Q: The target is an RNA methyltransferase from an unclassified Nitrospira, possibly just one domain of it.

Target sequence: MDMPQGILAVVRLPKWNEGDILAQARVLGVYGERLQDPTNVGTIIRTAAGLGLSGVWLSSNSVDCFHPKVVRGTAGAILALPVFQGAELSSLSASGCVLYAAVVSSPEACDLRSITGRAPRSIIAVGNESQGLLPASIAAASRTYSIPLVRGIDSLNVATTAAISSYYFSGLPIAR

Starting minibinder: QRPYPYFVLGVEAPKKIQERILGLIRNNGIEFHLAKNEKEAREIFKELTGSDLPEWAFIKDKDV

Structure prediction before any mutation:
Amino acid sequence: MDMPQGILAVVRLPKWNEGDILAQARVLGVYGERLQDPTNVGTIIRTAAGLGLSGVWLSSNSVDCFHPKVVRGTAGAILALPVFQGAELSSLSASGCVLYAAVVSSPEACDLRSITGRAPRSIIAVGNESQGLLPASIAAASRTYSIPLVRGIDSLNVATTAAISSYYFSGLPIAR
Amino acid sequence: QRPYPYFVLGVEAPKKIQERILGLIRNNGIEFHLAKNEKEAREIFKELTGSDLPEWAFIKDKDV
């Protein structure tokens, strides 16, 4: 790959201490489940970094965050934002994170805008590009929410959902 | 799975953004080795690890 107006480098993998991050008094992160499009993963990481989130967690069957297309899509943000692969929602919950699961509209999902405060340790969970979150993941969430849509649109691209959610949650006050 | 602790960073950006990215690398103490092109990146990787970069290191989405 030739990049005369860019950077091309061989870089050592950054090392992040997940335990130290999850032990902080305040955590806001994104969990991606079975994310299979490198463009979506790159966008999620870039957006989370730009909004000052604590990190991104990816399930073991998500695309490799160091895939060249993912790395390119982060515009360098992968060097600054902790990204953890092989993550499990149960481990995040056991660490004290409250899970907010993004789903399509349903009677059980509240409007994102009705959430007016967040837990000190919050993880936004978003799911597979086609199928969303697994039923078990939705059942394990502390809250489920949707972004209401109009004009017959049923769902948004997962990276768009993560971006709207990240921005909204990053501005929420801490609630008990 | 990644058998060595290195990856390829490729970003098209204006020089100001390039300087910001290099600043991030330095501020986090990350070992890095600039390359002029894919061939040099492969040479650097082999010097660091004794192995060749996998072919997929530079594969575009449409080739997967």

A: All structures and effects here are computed, not measured, and come from comparing predicted interfaces.

Q: If F7Y+L34V+I44V were the only difference from the starting design, would binding remain the same?

A: No, it is predicted to decrease. On the binder's first strand, F7 lies against target V11, R12, L13, F66 and V71. Tyrosine hydrogen-bonds to the F66 backbone but keeps side-chain packing only with L13 and F66. Its hydroxyl may suit this largely nonpolar patch poorly, though either new valine could contribute. The start remains the running best.

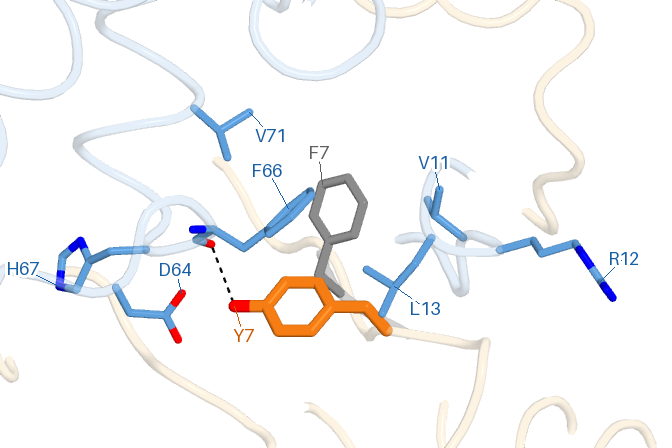
F7Y beside target V11, L13, F66 and V71, with the old side chain gray, the new one orange and target residues blue. In every panel, a dashed line is a polar contact in that particular model; a bond that most other predictions lack is treated as absent in the text.

Q: How does F7I+K36F+D61E change affinity for the target?

A: It probably lowers it. Isoleucine keeps the backbone bond to target V11 but packs only against L13, perhaps lacking the ring's reach. In the binder's loops, F36 makes little contact, while E61 gains hydrogen bonds to the backbone of target A75 and G76, without a net benefit.

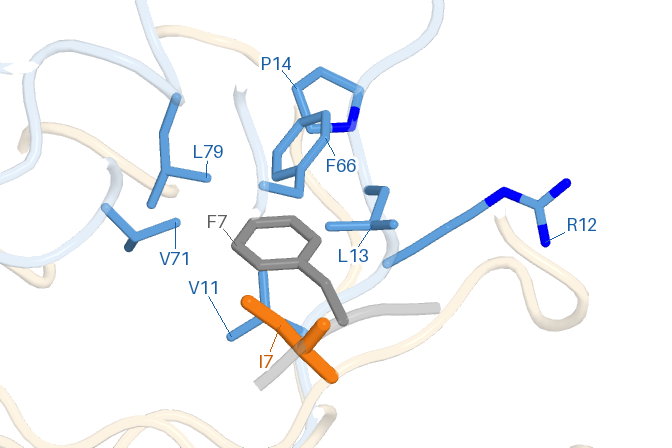
F7I with target V11, L13, F66 and V71.

Q: How would you characterise the impact of R2E+A13H+L22I on the bound state?

A: The modelled bound state is destabilised. Binder R2 forms a salt bridge with target D64 and touches L13 and F66. Glutamate holds no lasting contact, and D64 may repel it. Binder position 13 also trades its backbone bond with target Q5 for a bond to the R72 backbone, so the cause is uncertain.

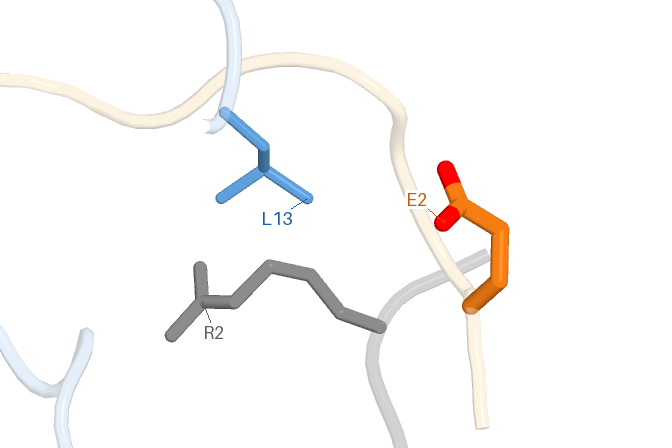
R2E with target L13, the old binder laid onto the new pose.

Q: Would binding stay the same with Y4V+Y6E+E31Y?

A: No, it is predicted to fall sharply, and the binder can no longer be placed reliably. In the running best, binder Y6 covers target V10, V11 and R12 and hydrogen-bonds to R12, while binder E31 forms a salt bridge with that arginine. Removing both the ring and the bridge plausibly matters more than changing Y4, which only grazes target L13.

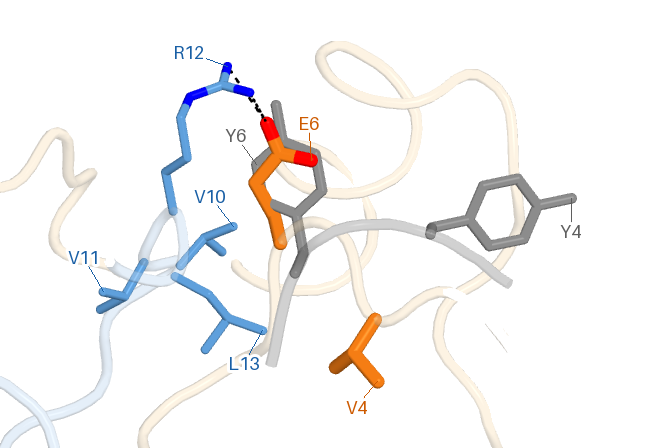
Y6E and Y4V with target V10, V11, R12 and L13.

Q: What does V8T+L9N+A13Y do to affinity?

A: It probably lowers it. Binder L9, on the first strand, rests against target V11. Asparagine adds hydrogen bonds to the target's backbone but gives up that nonpolar contact. Binder Y13 loses alanine's backbone bond to target Q5, and binder V11 loses its own to target I7, suggesting that the strand pairing frays.

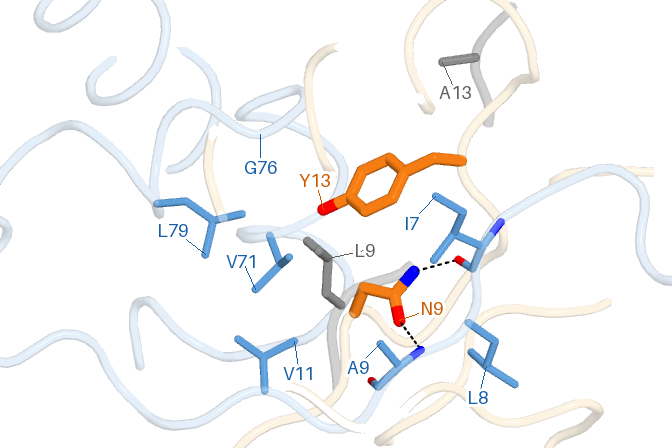
L9N and A13Y with target I7, L8, A9 and V11.

Q: What is the impact of K36R on the bound state?

A: It is essentially unaltered in the prediction. This loop lysine only brushes target L8, and arginine only brushes the target's N-terminus. The charge is conserved and neither grips anything, so the running best stays.

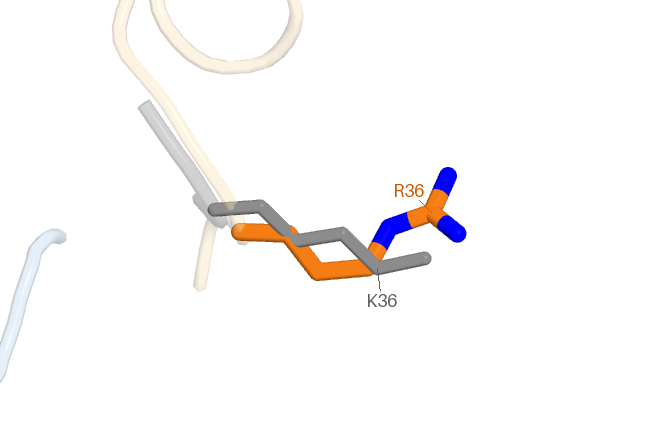
K36R, with no target residue near enough to be drawn.

Q: If A35M were the only difference from the running best, would binding remain the same?

A: No, it is expected to decrease. Binder A35, just after the second strand, touches target L8 and bonds to its backbone. Methionine keeps both and reaches target V10, but binder I44 loses its contact with V10. The longer side chain seems to displace an existing partner.

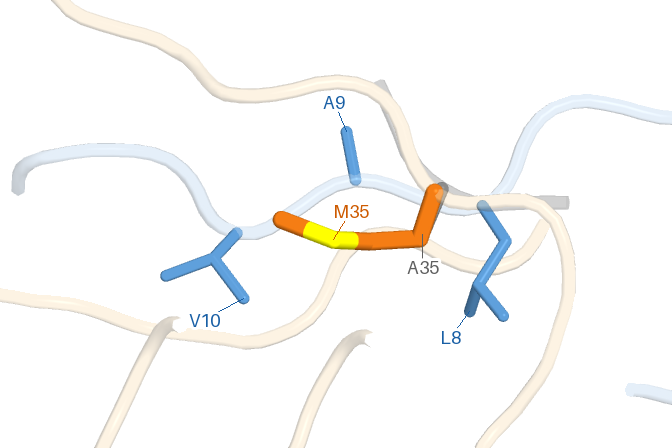
A35M with target L8, A9 and V10.

Q: How does L9Y+A13F+R20L change affinity?

A: It probably lowers it. Binder Y9 leaves target V11 for I7, V71, G76 and L79, and binder F13 touches A75. However, the backbone bond to target Q5 goes, as does the bond from R20, on the binder's first helix, to the A75 backbone. The added aromatic contact apparently does not cover these losses.

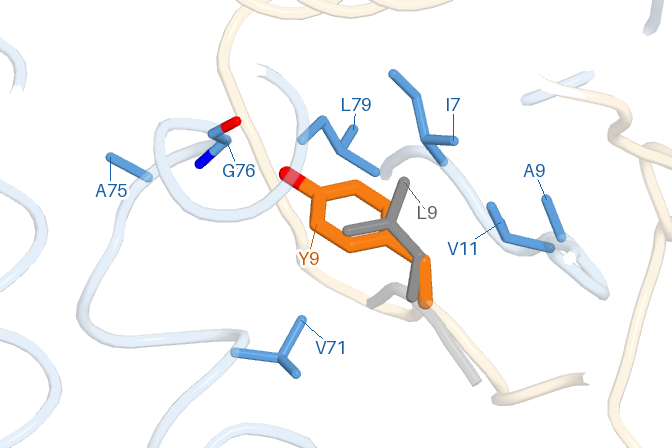
L9Y with target I7, V11, V71, G76 and L79.

Q: How would you characterise the impact of F7M+V11Y+F32L on the bound state?

A: It is predicted to be destabilised. Binder M7 retains most of phenylalanine's partners and adds target L79. Binder Y11 adds target A75, and L32, on the second strand, touches target A9 as well as V11. These contacts do not explain the decline.

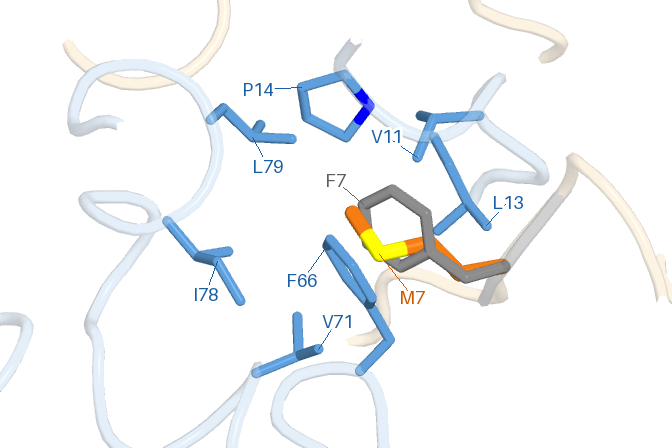
F7M with target V11, L13, F66, V71 and L79.

Q: Would binding remain the same with H33V+L34I+F58Y?

A: No, a large decrease is predicted. Locally little shifts: binder V33 keeps the backbone bond to target V10, I34 stays marginal, and Y58 settles against target L8. Farther off, binder R2, P5 and F7 lose contacts with target F66, R12 and V71 respectively. Adjacent β-branched residues might reposition the second strand, but the size of the drop is unexplained.

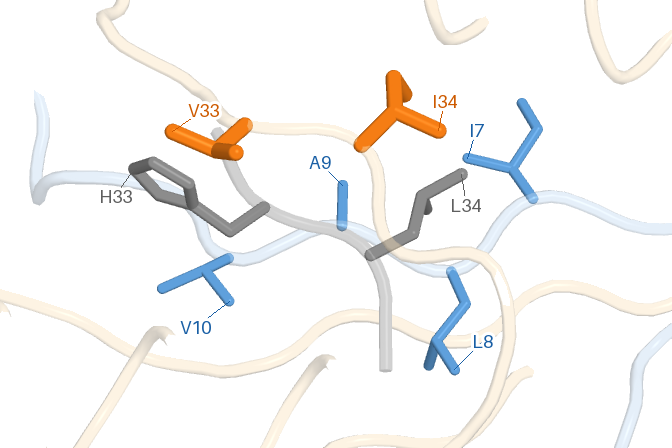
H33V and L34I with target I7, L8, A9 and V10.

Q: How does R2A change affinity?

A: It probably leaves it about unchanged. Alanine gives up the salt bridge with target D64 and the contacts with L13 and F66, so these appear dispensable. The earlier R2E mutant therefore more likely suffers from its negative charge or its accompanying changes.

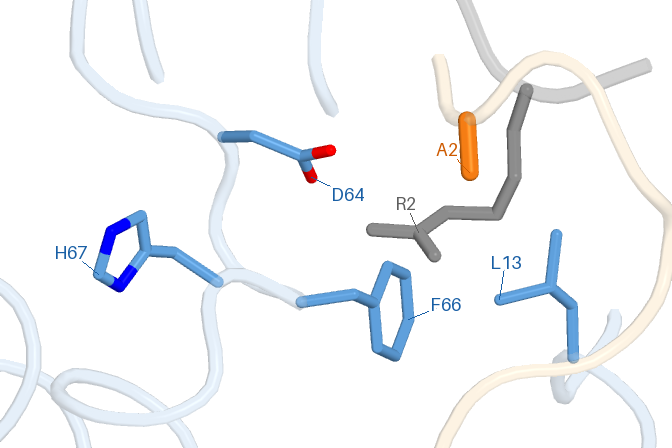
R2A with target L13, D64 and F66.

Q: What is the impact of R2Q+V8E+L9K on the bound state?

A: The modelled bound state is strongly destabilised, and the binder shifts position. Binder K9 loses leucine's backbone bond to target A9 and its contact with V11, while E8 now pairs with target I7. Binder P5 and Y6 lose contacts too. Since position 2 tolerates alanine, the likelier cause is placing charges in a strand that meets nonpolar target residues.

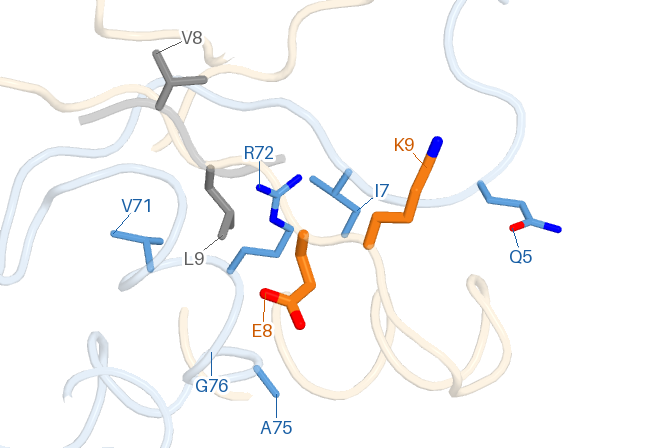
L9K and V8E with target Q5, I7, V71 and R72, the old binder laid onto the new pose.

Q: If I25L were the only difference from the running best, would binding remain the same?

A: No, it is predicted to increase. On the binder's first helix, I25 touches target L79. Leucine reaches both L79 and V11, and neighbouring binder L24 now meets L79 too. Branching farther from the backbone seems to fit this hydrophobic patch better. This mutant becomes the running best.

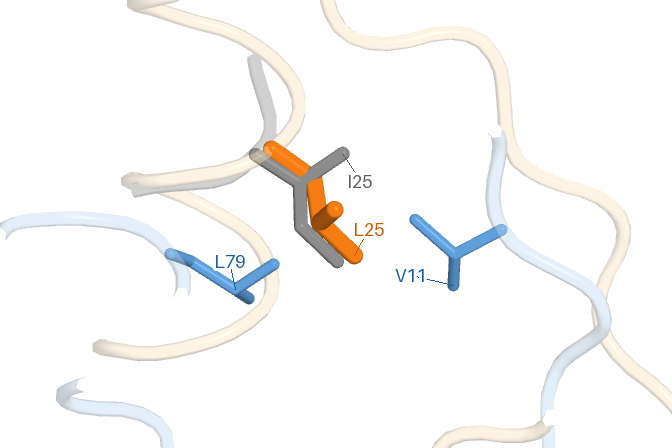
I25L with target V11 and L79.

Q: How does L34M+A35M+D63Q change affinity?

A: It probably lowers it. Binder M34 gains target I7, but A41 and I44, on the second helix, lose target L8 and V10, echoing the apparent crowding with A35M alone. Near the binder's C-terminus, Q63 also drops aspartate's hydrogen bond with target K69.

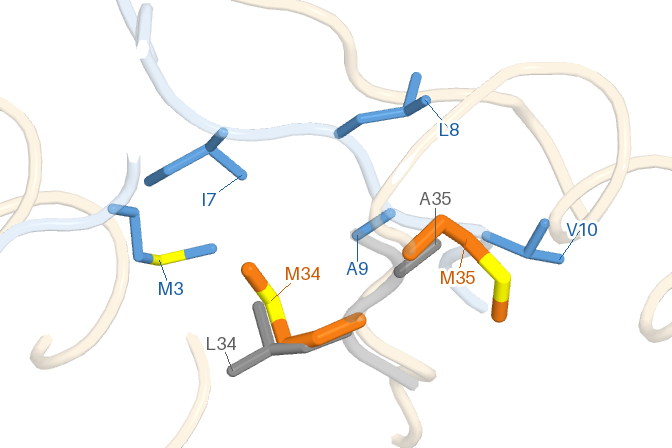
A35M and L34M with target I7, L8 and V10.

Q: How would you characterise the impact of E12L on the bound state?

A: It is about the same in the prediction. At the end of the binder's first strand, leucine keeps glutamate's contact with target M3 and adds R72, while binder Q18 loses a hydrogen bond to target Q5. These may cancel, and the change is not kept.

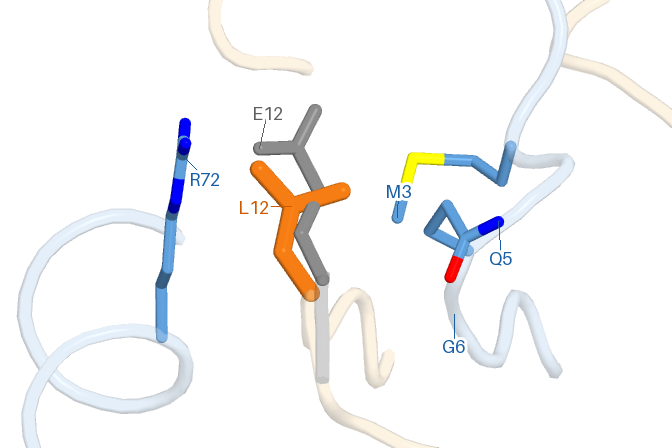
E12L with target M3, Q5 and R72.

Q: Would binding stay the same with P14K+L53N+F58W?

A: No, it is predicted to increase greatly. Binder loop positions 14 and 53 have no lasting target contact before or after. On the third strand, W58 lies against target L8, as F58 does in the running best. Elsewhere, binder N28 gains target W16 and binder V11 packs against target I7, while binder F7 and I21 lose some contacts. The larger ring may cover L8 better, or the loops may let the fold settle differently, but no change is isolated. All three join I25L in the running best.

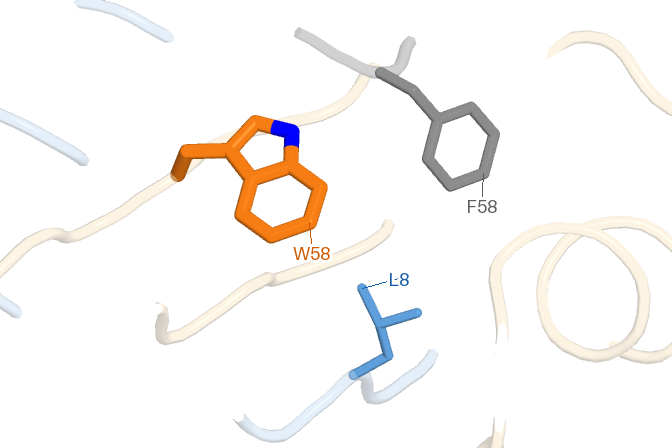
F58W with target L8, the old binder laid onto the new pose.

Q: What does P5K+V8K+K15E do to affinity?

A: It probably leaves it about unchanged. Binder K5 replaces proline's contact with target R12 by a nearby like charge, but keeps the backbone bond to target L13, which may matter more. Binder K8 hardly meets the target and E15 stays clear. The running best stands.

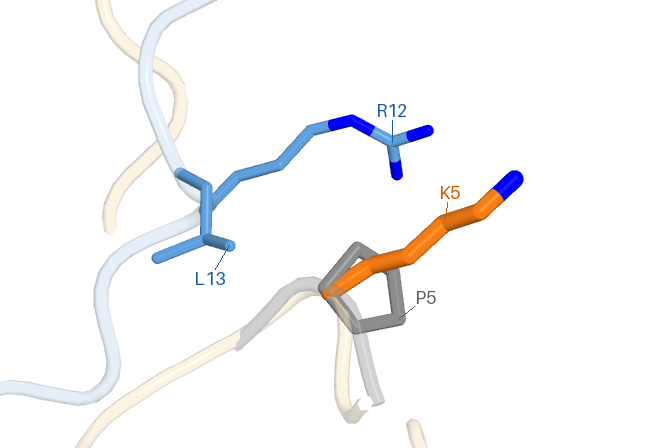
P5K with target R12 and L13.

Q: What is the impact of F7E+N28V+N37F on the bound state?

A: It is predicted to be severely destabilised, with no dependable placement of the binder. In the running best, binder F7 sits against target V11, L13 and F66, where burying a glutamate would be costly. That is a plausible cause, though N28V also alters the partner of target W16. Binder N37 has only a glancing contact to lose.

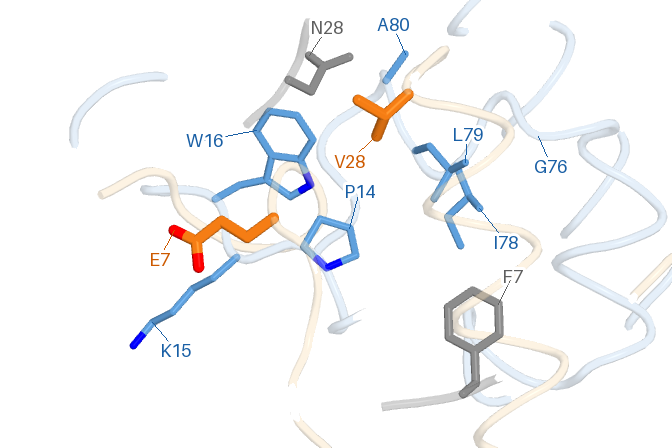
F7E and N28V with target P14, W16, L79 and A80, the mutant laid onto the earlier design's pose.

Q: Which design is best overall?

A: The one carrying P14K+I25L+L53N+F58W, predicted to bind far better than the start through a confidently modelled interface.

Final sequence: QRPYPYFVLGVEAKKKIQERILGLLRNNGIEFHLAKNEKEAREIFKELTGSDNPEWAWIKDKDV

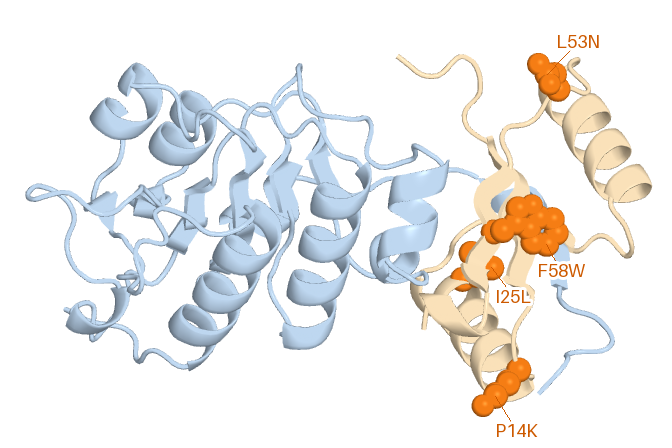
The final complex, with the target pale blue, the binder pale orange and side chains that differ from the start as orange spheres.

Q: What does this target want from a binder?

A: The predictions favor backbone pairing along the target's stretch from I7 to L13, through binder positions 5, 7, 9 and 11 and also 31, 33 and 35. Around it they favor mostly nonpolar side chains: phenylalanine at binder 7 against target V11, L13 and F66, leucine at 9 against V11, and leucine at 25 bridging V11 and L79. Binder Y6 and E31 beside target R12 look worth keeping, as does W58 against target L8, together with K14 and N53. Only the gain from L25 is isolated.

Binder position 35 does better with alanine than methionine, apparently leaving I44 room to reach target V10, while positions 2, 12 and 36 tolerate the single changes tried. On the evidence of combined changes, the predictions disfavor charges at binder 7 or 9, bulky residues at 13, and the combination H33V+L34I+F58Y.